Side-chain swaps in a minibinder against a Knr4/Smi1-like protein

The target is a Knr4/Smi1-like domain-containing protein from Streptomyces.

Target sequence: MWRGLIEASGAGRSCPPADPAVLQRVEQSLGHPLPPELSALLLQTDGIEGPYGEGLVWPAEQILKNNETFRTDPQTRSLYRPFVSLLFIGDNGGGDQFALLRACERADVHVWDHETDERSPVAPDLAGYVRRALESGGEDWYRQP

Starting binder sequence: MTREELKKALFLAILNEPDHGRIRPKDVVEEFHRQGFDEELIAEVYKEVMDENRILFIVAARQ

Structure prediction before any mutation:
Amino acid sequence: MWRGLIEASGAGRSCPPADPAVLQRVEQSLGHPLPPELSALLLQTDGIEGPYGEGLVWPAEQILKNNETFRTDPQTRSLYRPFVSLLFIGDNGGGDQFALLRACERADVHVWDHETDERSPVAPDLAGYVRRALESGGEDWYRQP
Amino acid sequence: MTREELKKALFLAILNEPDHGRIRPKDVVEEFHRQGFDEELIAEVYKEVMDENRILFIVAARQ
């Protein structure tokens, strides 16, 4: 399913599936489960890369590393509201990052705007997020005019 | 040119983007491809640079 979506785009790259033991370790270290839709994606492809170096969905271990960094780094803590309510999953190849909400079982994807600290919904699920990003041709598809 | 030289050049290109919050990786990859680098290598190294320097680039762009 995920590999077919990525291949149909002609733009993205899939990865080998994540080891379920790695996902368990990631959840233990984060202190909370991964949303089911994200776990299912990672078990089919441990991340999705865009054609221009975007980490559209990071591998499981990178998700852990990045979320620990965002939640604890002194520089981000001084500049931004807490990130504890977010689970970051990918980026646009720049400063903006994409996240799921921890308290929500739905896979609604939000963009975190690193300049304004805004947290705005941009896709109703992971498939919509990946499709829009890969179809964008490298444009900032999630920005309002 | 070595992979390490490409990595340094990409780091500087990202860090020095005039509109810090609006970098388009497409533009960076296309420019380095025009200079003769392999496009797949550029994308791979770009992601590596971003992954290693994420907070630095975010903070610098906020400035």

Nothing here is measured; every structure and every outcome is a computed prediction.

Would the binder variant Glu39Leu outcompete the starting design for the target?

Prediction: Plausibly not; they look evenly matched. Glu39, in the binder's third helix, only grazes target Tyr52, and leucine finds no lasting contact. A hydrophobic side chain seems to have little to gain at this edge, and the start remains the working design.

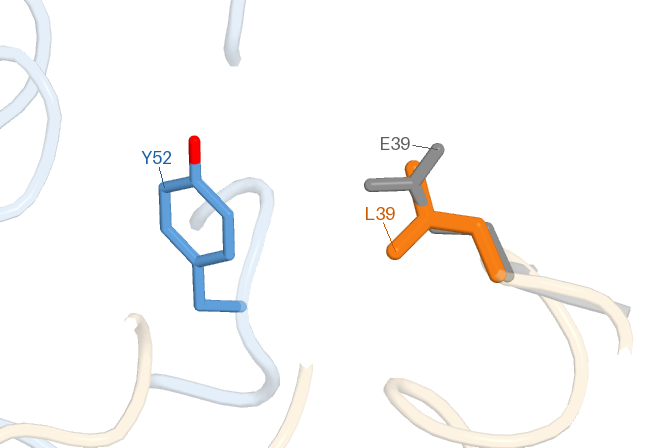
Glu39Leu beside target Tyr52, with the old side chain in gray, the new one in orange and the target in blue. Here and below, any dashes link polar atoms that lie close in one sampled model; only those that persist from model to model count as bonds in the text.

Is Glu39Pro with Ile42Thr a variant I'd regret ordering?

Prediction: No, it is expected to bind better. Neither new side chain in the third helix holds on to the target, although binder Arg62 gains a hydrogen bond to the backbone of target Leu79. The benefit may be indirect, and this variant cannot assign it to either swap. Both enter the working design.

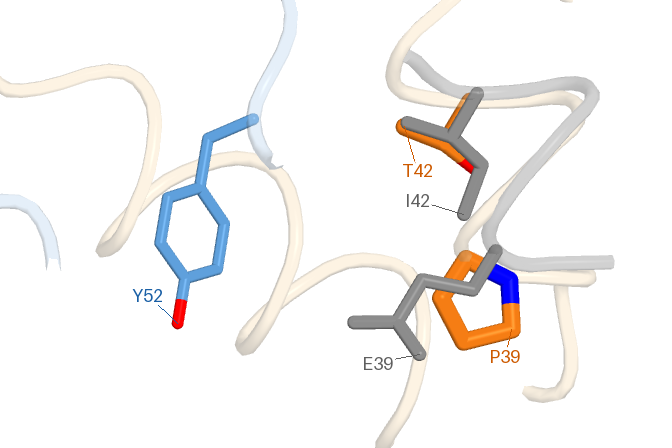
Glu39Pro and Ile42Thr, shown with target Tyr52.

Is Lys26Val harmful or helpful?

Prediction: Neither, apparently. In the binder's second helix, Lys26 lies against target Tyr52 and Gly138, hydrogen-bonds to the backbone of Gly137 and forms a salt bridge with Glu139. Valine keeps only the packing. The polar links may be dispensable because binder Arg24 also pairs with Glu139. The working design keeps lysine.

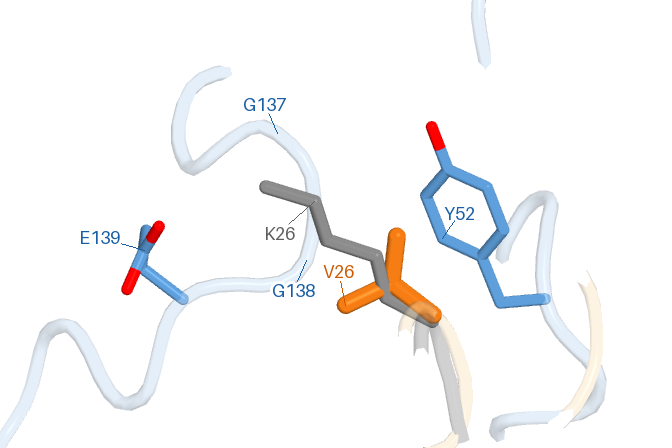
Lys26Val with target Tyr52, Gly137, Gly138 and Glu139.

In brief, what does Arg54Tyr with Val59Tyr do to binding?

Prediction: A steep decline in modelled binding. Arg54, in the binder's third helix, rests against target Trp58 and Phe70, makes a salt bridge with Asp91 and hydrogen-bonds to Gln97. Tyrosine keeps only Phe70 of these, turning instead to target Asn66 and Thr69. Binder position 59 trades target Gln75 for Leu79. Losing the arginine's network is a likely cause, though either tyrosine could contribute. Neither is kept.

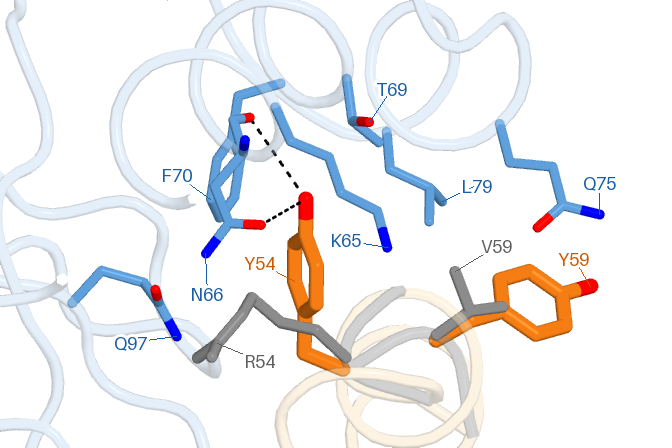
Arg54Tyr and Val59Tyr with target Asn66, Thr69, Phe70, Gln75, Leu79 and Gln97.

Would a variant with Arg54Asn and Arg62Leu outcompete the working design?

Prediction: No, plausibly it would lose. The short, neutral Asn54 hardly reaches target Phe70 and misses Trp58, Asp91 and Gln97. Near the binder's end, Leu62 sits against target Leu79, Tyr80 and Glu115 but cannot supply arginine's hydrogen bond to the Leu79 backbone. Both swaps remove polar links, so they may share the cost, and both are dropped.

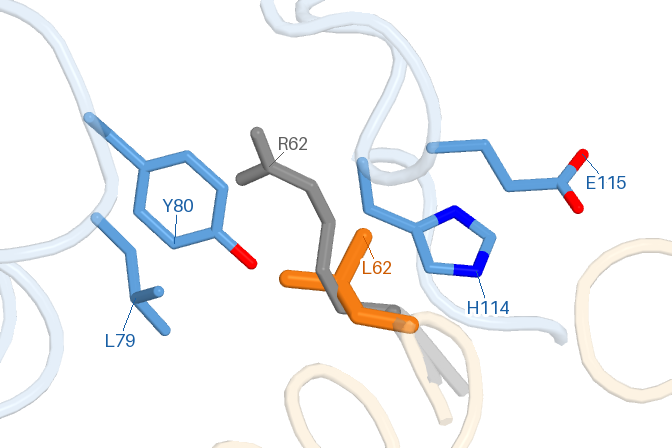
Arg62Leu among target Leu79, Tyr80, His114 and Glu115.

Would I regret ordering Arg54Leu with Ala61Val?

Prediction: Probably; computed binding gets worse. Leu54 still meets target Phe70 but gives up Trp58 and has no polar tip for Asp91 or Gln97. Val61, late in the third helix, settles against target His114 and Glu115, where alanine only brushes His114. That added packing apparently fails to offset the losses, and the working design is unchanged.

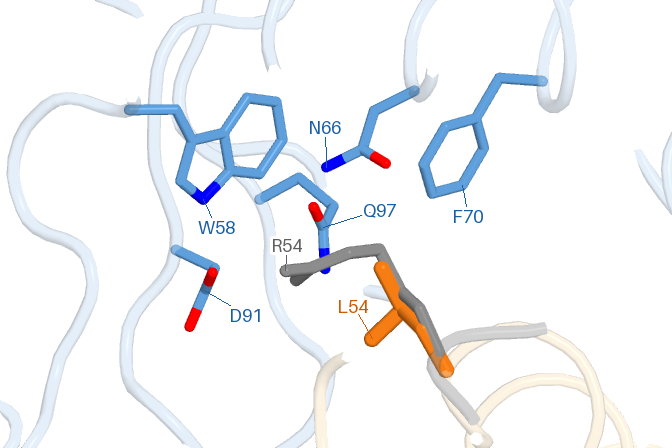
Arg54Leu with target Trp58, Asn66, Phe70, Asp91 and Gln97.

Is Arg24Tyr harmful or helpful?

Prediction: Harmful, apparently. This binder loop position exchanges a salt bridge with target Glu139 for packing and a hydrogen bond with Asp140. Binder Lys26 also lets go of target Gly138 and Glu139. The acidic Glu139 thus loses both of its positive partners, which may explain the setback. Arg24 stays.

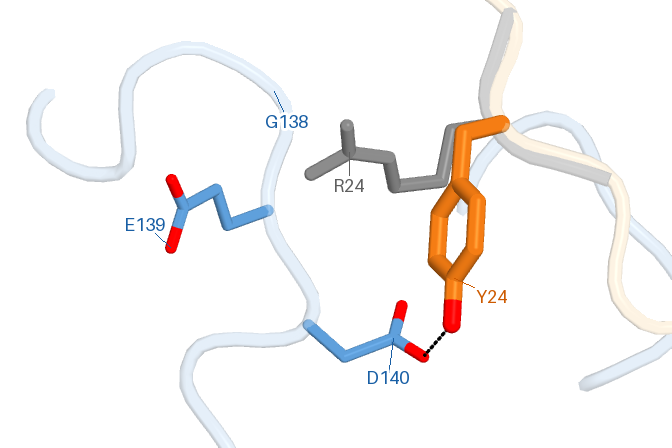
Arg24Tyr beside target Gly138, Glu139 and Asp140.

What is the binding consequence of Arg24Asn with Glu31Lys?

Prediction: None, or close to it, as modelled. Asn24 also gives up the bridge to target Glu139, hydrogen-bonding instead to the backbone of Gly138, while Lys31 in the binder's second helix has no stable target partner. This time binder Lys26 keeps its salt bridge, suggesting that either positive residue can satisfy Glu139. Neither swap is carried forward.

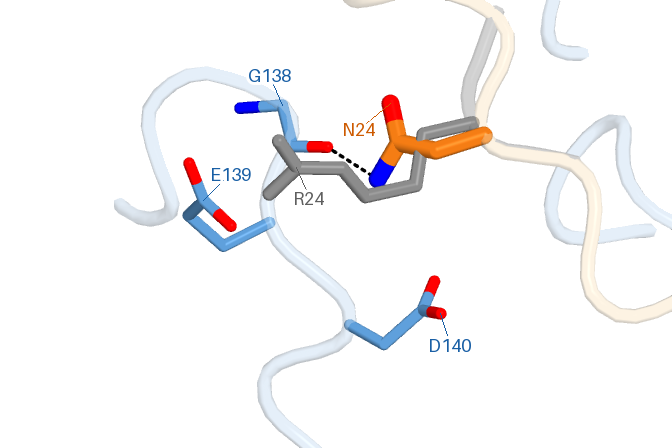
Arg24Asn beside target Gly138, Glu139 and Asp140.

Would the Pro18Ala variant outcompete the working design?

Prediction: Yes, plausibly it would. Neither residue at this position in the first helix engages the target. Elsewhere, binder Ile23 gains contact with target Gly94, binder Lys47 with target Gly55, and binder Ile55 with target Asp73, while the binder's Arg24 salt bridge and Arg62 hydrogen bond disappear. Alanine generally suits a helix better than proline and may let the binder seat differently. Ala18 joins the working design.

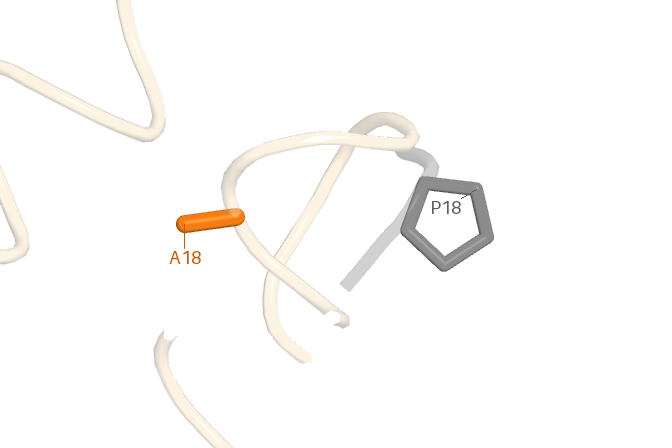
Pro18Ala, with the old binder laid onto the new pose and no target residue near enough to draw.

Is Arg54Val something I'd regret ordering?

Prediction: Probably; binding is expected to weaken. Valine retains contact with target Phe70 but loses Trp58, the Asp91 salt bridge and the Gln97 hydrogen bond. Because this swap comes alone, it shows that position 54 matters in itself. The site appears to want a long side chain that lies along the aromatic rings and ends in a positive charge. Arg54 is retained.

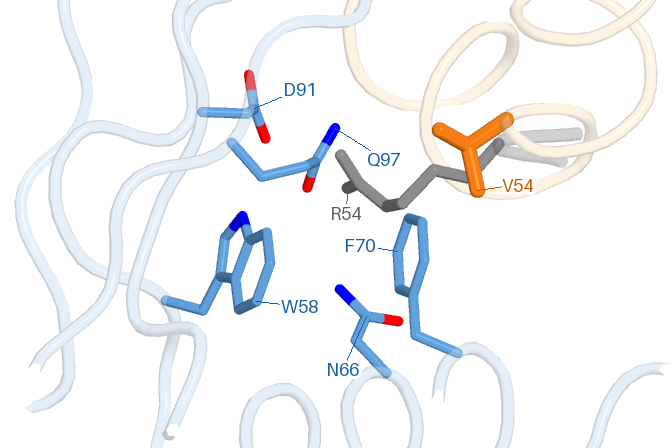
Arg54Val with target Trp58, Asn66, Phe70, Asp91 and Gln97.

Is Pro25Leu harmful or helpful?

Prediction: Very harmful, apparently. Pro25 begins the binder's second helix and fits against target Tyr52 and Gly93. Leucine keeps both and adds target Glu54, but other contacts shift. Binder Lys26 loses its hydrogen bond to target Gly137, and binder Ala43 and Lys47 part from target Tyr52 and Glu49, respectively. New polar links from binder Arg24 and Glu30 do not rescue it. Leucine's bulk, or the loss of proline's rigidity, may disturb a close fit, and proline stays.

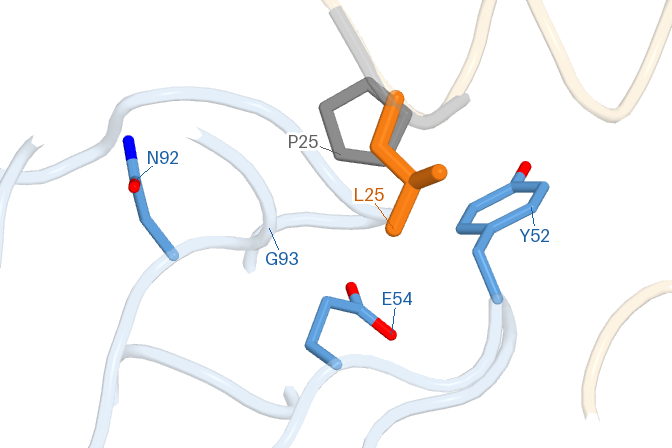
Pro25Leu with target Tyr52, Glu54, Asn92 and Gly93.

What is the binding consequence of Asp27Arg?

Prediction: Improvement, as computed. Neither side chain at this position in the second helix makes lasting contact with the target, so contacts do not explain the gain. Replacing a negative charge with a positive one might suit a target surface rich in acidic residues, since charges act at a distance. Arg27 enters the working design.

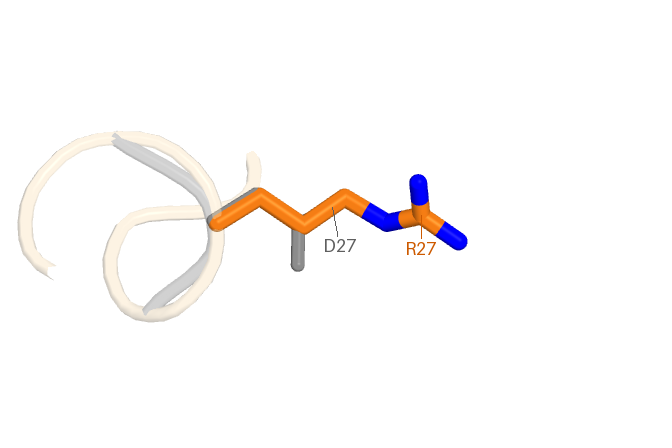
Asp27Arg, with no target residue close enough to show.

Would a variant with Met50Asn and Val59Met outcompete the working design?

Prediction: Plausibly not; they look about level. In the third helix, position 50 exchanges packing against target Gly94 for a hydrogen bond to Asp91. The longer Met59 keeps target Gln75 and extends to Thr76 and Leu79. The swaps may each be neutral or may cancel out, and neither is adopted.

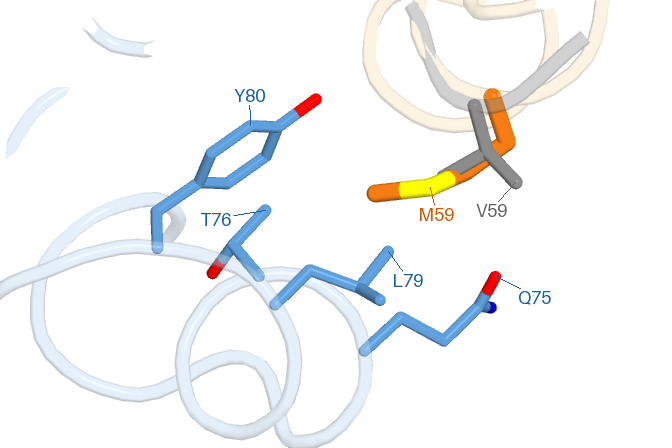
Val59Met with target Gln75, Thr76, Leu79 and Tyr80.

Would I regret ordering Asp19Leu?

Prediction: Not really; predicted binding is about the same. In the working design, Asp19 of the first helix has no steady partner on the target, and leucine finds none either. Binder Arg54 picks up target Asn66 and binder Ile58 leaves target Gln97, with no evident net effect. Asp19 remains.

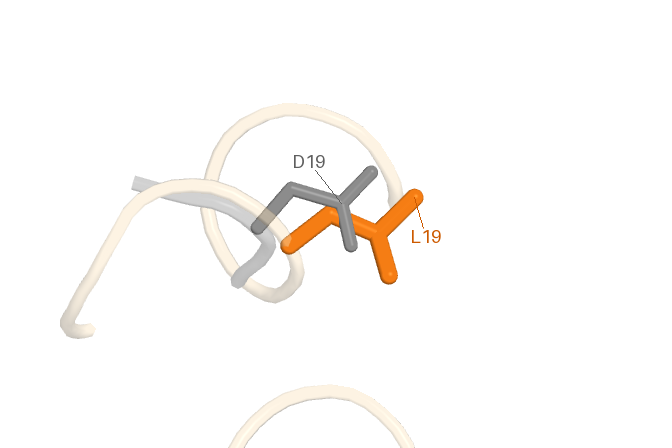
Asp19Leu, with no target residue within drawing range.

Is Pro39Glu harmful or helpful?

Prediction: Neither, apparently. Restoring the starting glutamate brings back its glancing contact with target Tyr52. Position 39 therefore looks tolerant, which points to Ile42Thr as the likelier source of the earlier paired gain, although the binder has since changed elsewhere. The working design keeps Pro39.

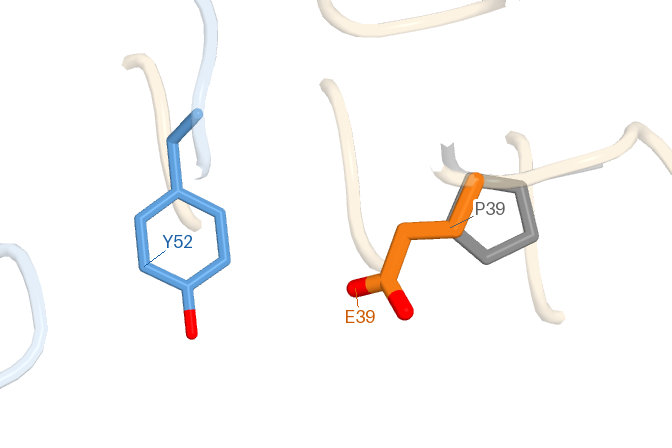
Pro39Glu beside target Tyr52.

What is the binding consequence of Arg54His with Ile55Gln?

Prediction: Decline, as modelled. His54 preserves contact with target Trp58 and Phe70 and the hydrogen bond to Gln97, but this shorter, mostly uncharged residue makes no salt bridge with Asp91. Gln55 keeps target Thr69 and hydrogen-bonds to Thr76, while losing isoleucine's contact with Phe70 and Asp73. The missing charge, the reduced hydrophobic packing or both could be responsible. Both swaps are set aside.

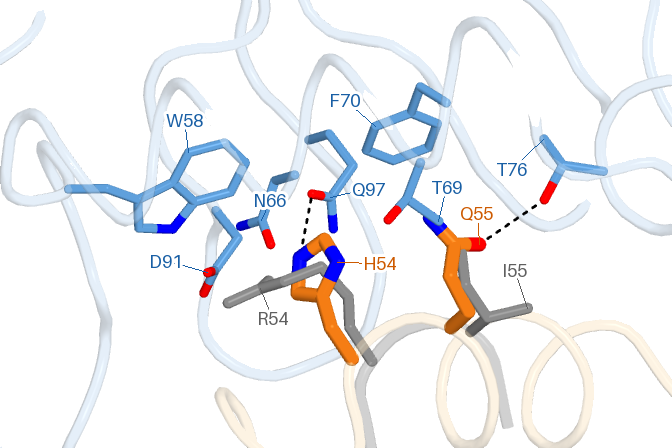
Arg54His and Ile55Gln with target Trp58, Thr69, Phe70, Thr76, Asp91 and Gln97.

Would the Ile23Lys variant outcompete the working design?

Prediction: No, plausibly it would lose. Ile23, in the loop before the binder's second helix, rests on target Gly94. Lysine loses that contact, and binder Met50 comes away from Gly94 too. Glycine leaves the target's backbone exposed, and a nonpolar side chain may cover it better than a flexible, charged one. Ile23 stays.

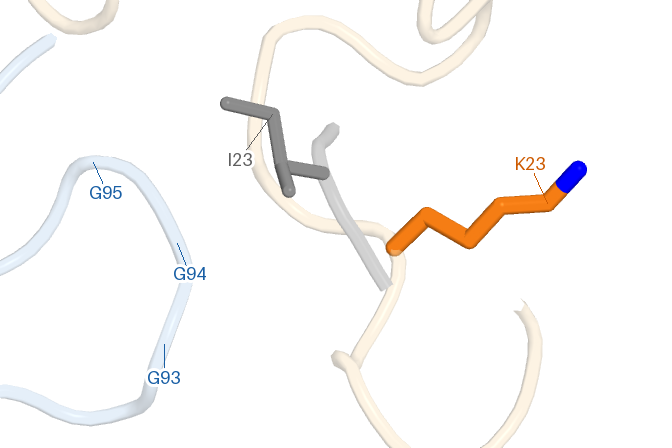
Ile23Lys near target Gly93, Gly94 and Gly95.

The best design overall carries Pro18Ala, Asp27Arg, Glu39Pro and Ile42Thr. It is predicted to bind far better than the start, and its interface is modelled with confidence.

Final binder sequence: MTREELKKALFLAILNEADHGRIRPKRVVEEFHRQGFDPELTAEVYKEVMDENRILFIVAARQ

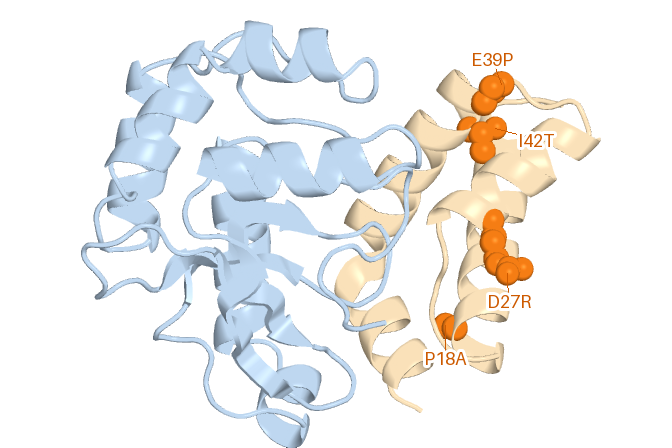
The whole final complex, with the target in pale blue, the binder in pale orange and the side chains that differ from the start as orange spheres.

The predictions favor a binder whose third helix presents arginine at position 54, where it can lie against target Trp58 and Phe70 while bonding to Asp91 and Gln97. Every variant that replaces it fares worse, though only valine is tried alone. Beside it, the binder's hydrophobic Ile55 and Ile58 share target Phe70, and Ile58 also reaches target Tyr80 and Trp112. Binder Tyr46 hydrogen-bonds to the backbone of target Gly93. Positions 46 and 58 are never swapped, so their roles rest on the modelled structure.

Around target Tyr52, Gly93 and Gly94, the predictions favor close nonpolar contact, with a compact proline at binder position 25 and isoleucine at 23. Target Glu139 appears to want a positive partner, which binder Lys26 supplies in the final design. The changes to avoid are replacing Arg54, putting a bulky leucine at 25 or a charged lysine at 23, and leaving Glu139 unpaired. With that interface preserved, the predicted gains come from binder positions without steady target contact: alanine at 18, arginine at 27 and probably threonine at 42.